Reading a minibinder's interface with the 10 kDa chaperonin

One valine in the last strand of the target, the 10 kDa chaperonin, offers a binder two things at once: a backbone to pair with and a greasy side chain to cover. Our starting point is a 72-residue minibinder that does both. Every structure and binding outcome here is a computational prediction, not a measurement.

Target sequence: MKAIGNNLIVDMTKIGVSETKGGLFLAEKQREDIRYAEGTVLSVGNNVVGIKEKDIIYFDKNNTHQIEIKKDIYQVVNMAHVVVVL

Starting binder sequence: GPPPPSPAEVAALRKRALELLEKLHKRFGDNVTIFVGGEPMETKEEQIRDIKSAPGEQLEAFIDVFELILSN

Computed backbone of the complex, before any changes:
């Protein structure tokens, strides 16, 4: 898979979810309230600078797109929404 | 939404952001890059300079992300 332009394909770090029914509801609420997320970079577009594959990033998820590739869920993140790379 | 922070509140946010940045560097060393508008600030000196001149809204974003990192 290959990201295009200023975009990244990111495997977002999963937040632990309680096995209880109440836990599932809280996880959705927490996800709506949490603006920033952690993820691992899988692919970088040709115009991306300062981020490479396997980097850990923290980004604003308010303009990302969820995509499914071969049964797996990923996020398409524009580099303009990255705040920290580790 | 809430009103923009006052100059005094911005100064407090800036102090907090600098304190958190120091903790990031203590934990991760030189492996910390901060992005501003898609541009990498790769050195601690660049990061400090940008935080010292950042508007309040940007300081709030830095603080939120730095606290998220440090909570892990």

That valine is target Val83. The binder's first strand runs alongside it, with backbone hydrogen bonds from binder Phe35 to target Val83 and from binder Thr33 to target Val85. The binder's third helix covers target Tyr36, Tyr58, Val83 and Val84. Edits always refer to the binder, and each design is compared with the reference, the best design up to that point.

We begin with p.Val32Asp+p.Phe62Asn. Loop residue Val32 grazes target Val85 and Leu86, while Phe62, in the third helix, rests on target Val83. Predicted binding drops sharply. The model finds no reliable placement for the binder. Both edits put polar groups beside hydrophobic target residues, where shedding water probably costs more than it returns.

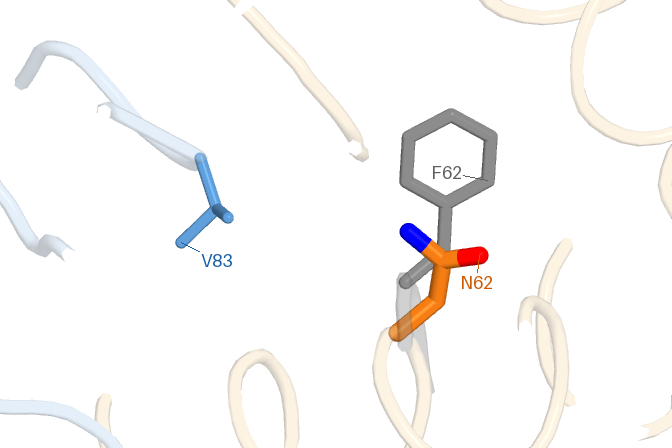
The p.Phe62Asn edit beside target Val83, with the old side chain gray, the new one orange and target residues blue. Throughout, dashed lines are the polar contacts of just the one model drawn; the text goes by what most predictions agree on, which may be fewer bonds.

Next is p.Phe35Asn+p.Phe66Lys. Phe35 lies against target Gly50, Ile51, Val82, Val83 and Val85, and the helical Phe66 against target Val84. Modelled with the target, this variant seems a far weaker binder. Its position is again uncertain. A small amide and a charged amine are likely poor substitutes for rings on these nonpolar surfaces, though we cannot divide the blame.

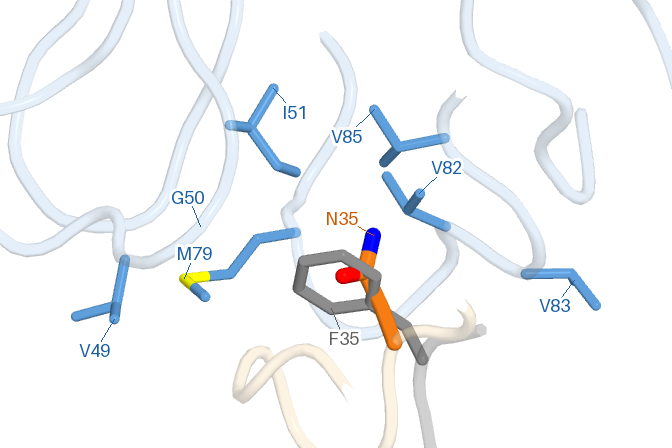
The p.Phe35Asn edit, overlaid on the earlier design's pose, with target Gly50, Ile51, Val82, Val83 and Val85.

The design p.Phe35Met+p.Asn72Gln changes the same strand residue along with the terminal Asn72, which hydrogen-bonds to target Glu38 and Tyr58. The complex is predicted to hold more tightly, and this becomes the reference. Met35 keeps the backbone bond and the ring's packing partners except target Gly50, while Gln72 only brushes target Arg31, Glu38 and Tyr58. Binder Pro40 now settles on target Val49 and Gly50, and binder Thr33 on target Val85. Flexible methionine may let its neighbours sit closer.

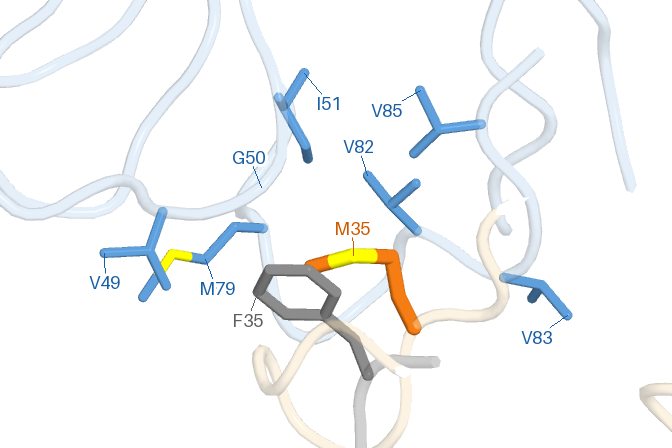
The p.Phe35Met edit among target Val49, Gly50, Ile51, Val82, Val83 and Val85.

In p.Val65Leu+p.Gln72Ile, the lightly engaged Gln72 changes together with Val65, which sits amid target Tyr36, Tyr58, Val83 and Val84. Computed binding falls steeply. Leu65 reaches the same partners and Ile72 has no lasting contact, but binder Phe62, Asp64 and Phe66 all lose their packing. The longer leucine may prop the helix away from the target.

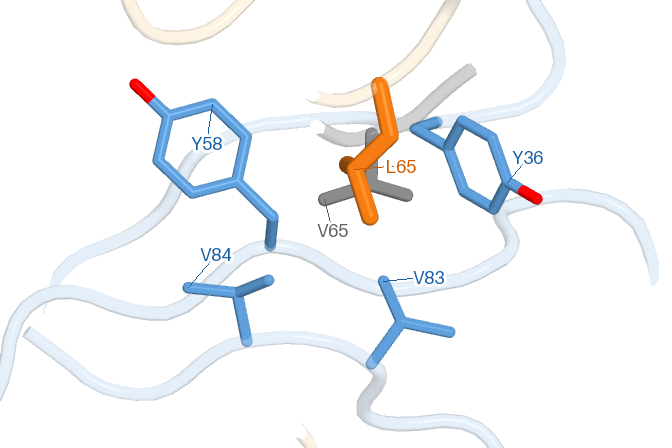
The p.Val65Leu edit with target Tyr36, Tyr58, Val83 and Val84.

Now consider p.Phe28Pro+p.Ile69Asp. Phe28, in the first helix, leans on target Leu86, and Ile69, in the third, on target Tyr58 and Val84. The modelled variant appears much weaker. No dependable pose emerges. Proline lacks the backbone NH a helix uses, and aspartate brings charge to a hydrophobic patch, so either could be responsible.

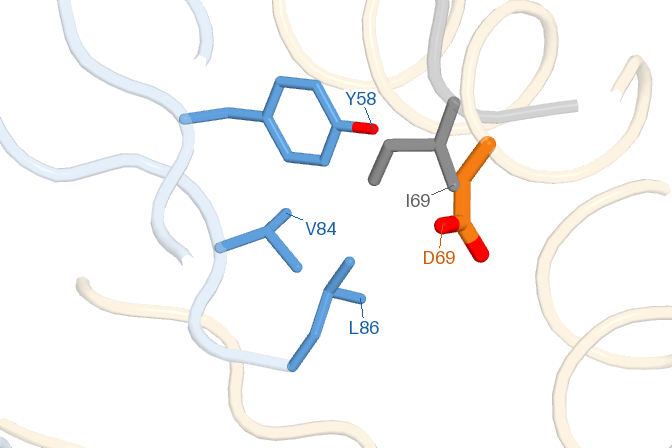
The p.Ile69Asp edit near target Tyr58, Val84 and Leu86.

With p.Ile34Val+p.Leu68Tyr+p.Gln72Phe, the terminus changes again, as do the strand's Ile34, which skims target Val83 and Val84, and the helix's Leu68, which covers target Tyr36 and Tyr58. The predicted complex is far looser than the reference. Tyr68 exchanges target Tyr36 for target Ile34 and Ala37, Val34 skims only target Val83, and Phe72 finds no stable partner. Binder Val65 also leaves target Val84, suggesting that added bulk shifts the helix.

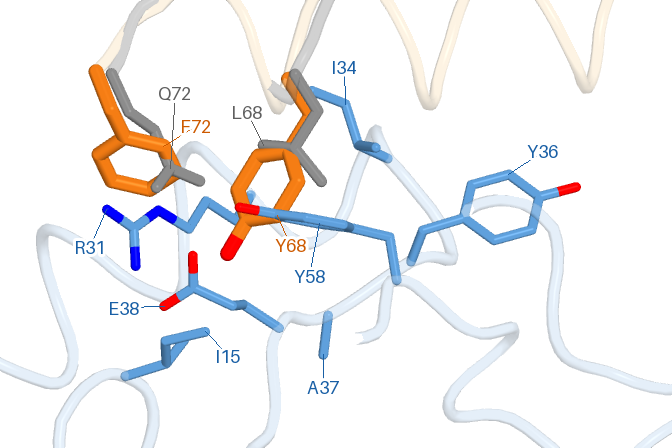
The p.Leu68Tyr and p.Gln72Phe edits with target Arg31, Ile34, Tyr36, Ala37, Glu38 and Tyr58.

The pair p.Phe28Met+p.Val32Gln alters the ring on target Leu86 and the valine grazing target Val85 and Leu86. Predicted binding drops. Both new side chains pack against target Leu86, so the contacts alone do not explain this. Perhaps two flexible chains cover that leucine less well than a ring and a valine.

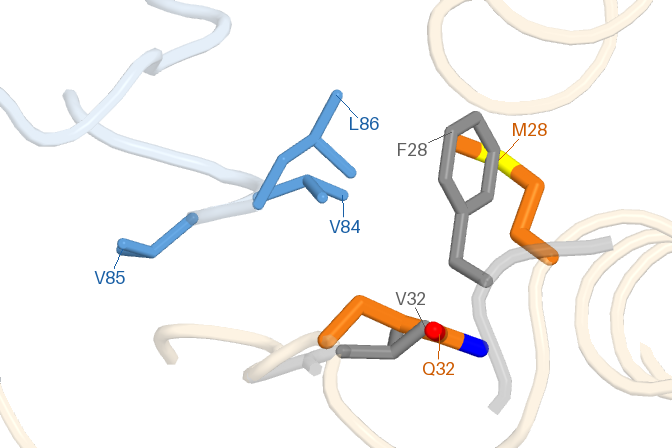
The p.Phe28Met and p.Val32Gln edits beside target Val84, Val85 and Leu86.

In p.Asn31Glu+p.Pro40Ser, loop residue Asn31 starts at the fringe of target Val85 and Leu86, and Pro40, in the second strand, on target Val49 and Gly50. The model suggests a weaker binder. Glu31 stays peripheral, while Ser40 makes no consistent contact. Losing proline's nonpolar ring against that target loop is the likelier cause.

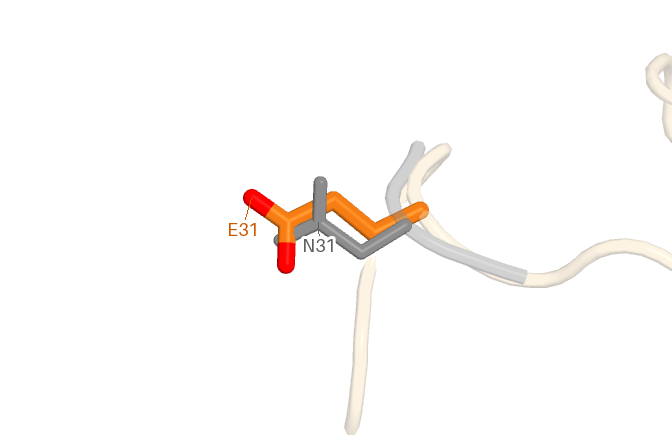
The p.Asn31Glu edit, with no target residue near enough to be drawn.

Next comes p.Gly38Val+p.Phe66Tyr. Gly38, in the loop between the strands, lightly meets target Val49, Met79 and Ala80, and Phe66 rests on target Val84. This complex is expected to bind less tightly than the reference. Yet Val38 packs against target Met79 and Ala80, Tyr66 keeps its partner, and binder Ile34 closes on target Val84. The cost may lie in straining a turn that suits glycine, or in burying tyrosine's hydroxyl.

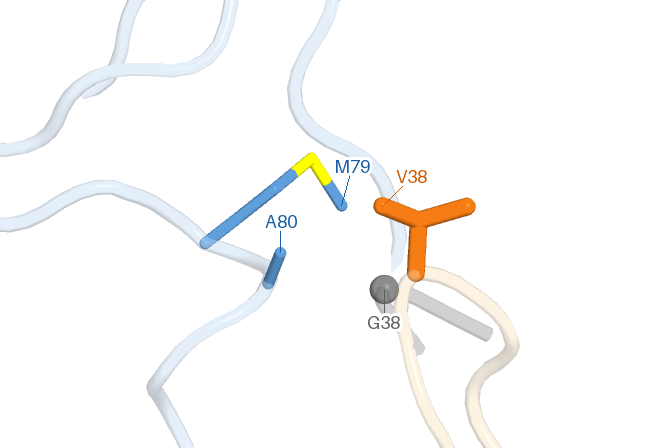
The p.Gly38Val edit beside target Met79 and Ala80.

The design p.Ala61Met+p.Asp64Tyr+p.Ile69Leu reworks the third helix. Ala61 grazes target Tyr36, Asp64 lies against it, and Ile69 covers target Tyr58 and Val84. Modelled binding declines sharply. Met61 reaches target Tyr36 and Val83, Tyr64 stays on target Tyr36, and Leu69 adds target Leu86, but binder Val65 loses target Val84. Crowding around target Tyr36 may lift the helix, so extra contacts need not mean a better fit.

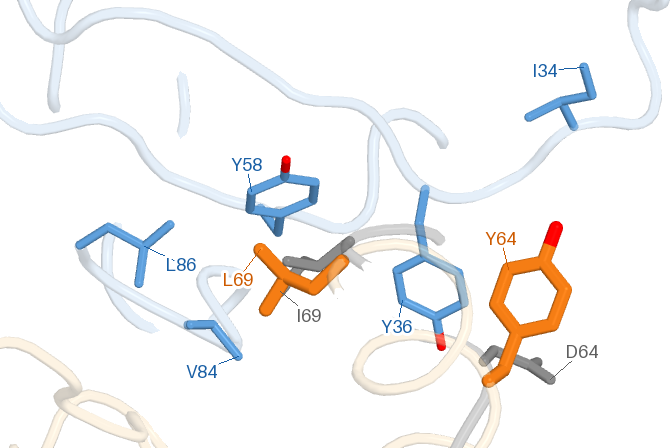
The p.Asp64Tyr and p.Ile69Leu edits with target Ile34, Tyr36, Tyr58, Val84 and Leu86.

In p.Asn31Asp+p.Met35Phe+p.Gly37Ala, Met35 starts on target Ile51, Val82, Val83 and Val85, while Asn31 skirts target Val85 and Leu86, and Gly37 target Ala80. The variant seems much weaker in the model. Asp31 and Ala37 remain marginal. Phe35 regains target Gly50 as binder Pro40 loses it, and binder Thr33 stops packing on target Val85. The new charge or a stiffer turn could add to that rearrangement.

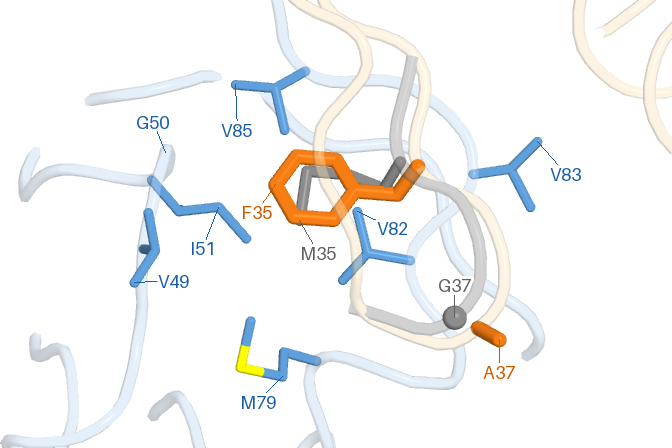
The p.Met35Phe and p.Gly37Ala edits with target Gly50, Ile51, Met79, Val82, Val83 and Val85.

The design p.Ile34Leu+p.Met35Phe pairs that same replacement of Met35 with an edit to Ile34, which skims target Val83 and Val84. The complex is predicted to bind about as tightly as the reference, which stays in place. Leu34 touches just as lightly. Phe35 again takes target Gly50, while Pro40 and Thr33 lose their packing. The ring can evidently be accommodated, so it probably does not explain the previous steep fall alone.

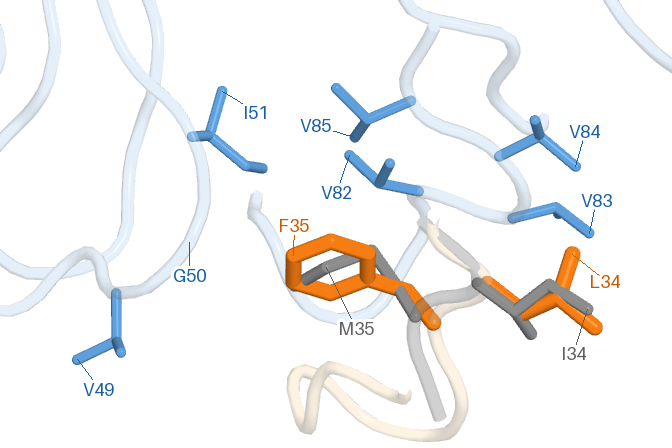
The p.Ile34Leu and p.Met35Phe edits with target Gly50, Ile51 and Val82 through Val85.

With p.Pro2Asn+p.Met35Phe, the accompanying edit is at Pro2, which has no regular target contact. Computed binding drops. Asn2 is equally detached, and Phe35 brings the same packing losses at Pro40 and Thr33. This hints that methionine has the advantage and that Leu34 offset the ring before, though an indirect effect of Asn2 remains possible.

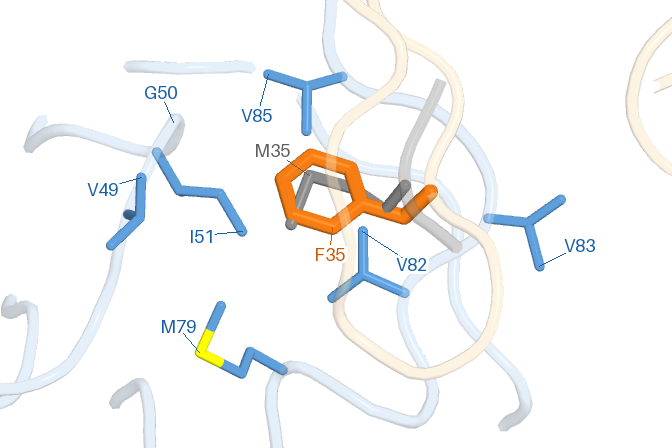
The p.Met35Phe edit among target Val49, Gly50, Ile51, Val82, Val83 and Val85.

Now take p.Val32Ile+p.Thr33Tyr+p.Phe62Met. Val32 grazes target Val85 and Leu86, Thr33 bonds to and packs against target Val85, and Phe62 covers target Val83. The modelled variant looks far weaker. Ile32 packs on target Leu86 and Tyr33 keeps both interactions, but Met62 falls out of contact. Uncovering target Val83 is a plausible cause, as is replacing a strand-favoring threonine with a large ring.

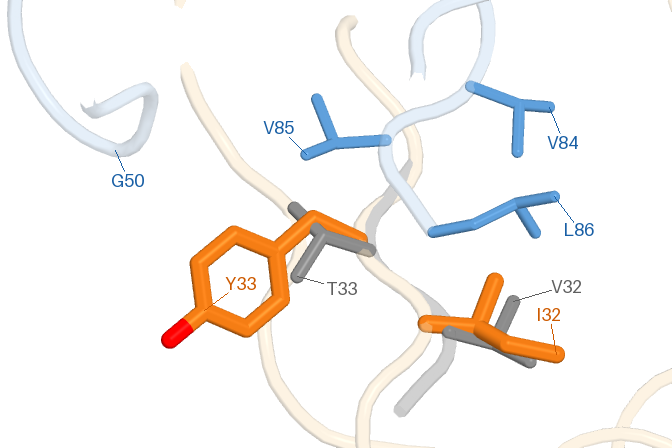
The p.Val32Ile and p.Thr33Tyr edits with target Gly50, Val84, Val85 and Leu86.

In p.Gln58Asp+p.Leu68Arg+p.Ser71Ala, all in the third helix, only Leu68 starts with steady partners, target Tyr36 and Tyr58. The predicted complex is looser than the reference. Arg68 hydrogen-bonds to the backbone of target Tyr36 and lies on target Ala37 and Tyr58, and binder Ile69 gains target Leu86. Asp58 and Ala71 stay clear. An exposed hydrogen bond may not repay the lost leucine packing between the tyrosines.

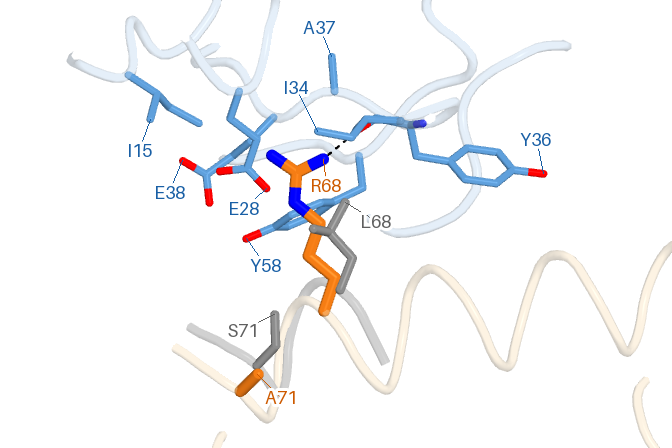
The p.Leu68Arg and p.Ser71Ala edits with target Ile34, Tyr36, Ala37, Glu38 and Tyr58.

The design p.Ile34Leu+p.Met41Tyr+p.Asp64Ala changes Ile34, lightly touching target Val83 and Val84, Met41, in the second strand without a steady partner, and Asp64, against target Tyr36. Predicted binding rises, making this the reference. The contacts hardly change: Leu34 skims the same valines, Tyr41 stays clear, and Ala64 rests on target Tyr36. Alanine favors helices and removes a charge beside the ring, which may help, but no edit is tested alone.

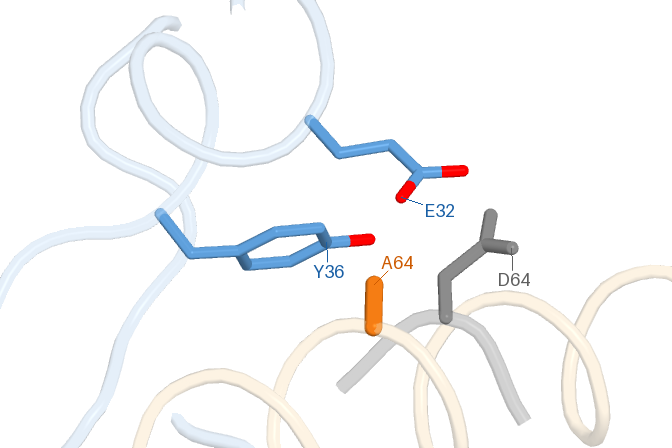
The p.Asp64Ala edit near target Glu32 and Tyr36.

That design is the best overall, carrying p.Ile34Leu+p.Phe35Met+p.Met41Tyr+p.Asp64Ala+p.Asn72Gln. Its interface is modelled with confidence, and it is predicted to bind far better than the start.

Final binder sequence: GPPPPSPAEVAALRKRALELLEKLHKRFGDNVTLMVGGEPYETKEEQIRDIKSAPGEQLEAFIAVFELILSQ

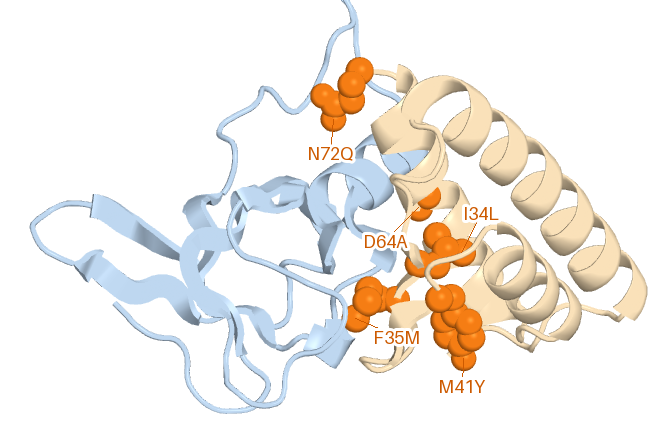
The whole final complex, with the target pale blue, the binder pale orange and side chains that differ from the start as orange spheres.

For this target, the predictions favor a paired strand backed by closely fitted hydrophobic side chains. Keep the backbone bonds from binder positions 33 and 35 to target Val85 and Val83. Position 35 suits methionine, or less consistently phenylalanine, leaving Pro40 to cover target Val49 and Gly50. Phenylalanines at binder positions 28, 62 and 66 cover target Leu86, Val83 and Val84, respectively. Around target Tyr36 and Tyr58, the models prefer modest aliphatic side chains: binder Ala64, Val65, Leu68 and Ile69. The terminal hydrogen bonds appear dispensable.

Because edits always come in groups, the warnings are inferences too. The predictions argue against polar or charged replacements on the hydrophobic face, extra bulk beneath the third helix, proline in the first helix, and replacing the glycines between the binder's strands.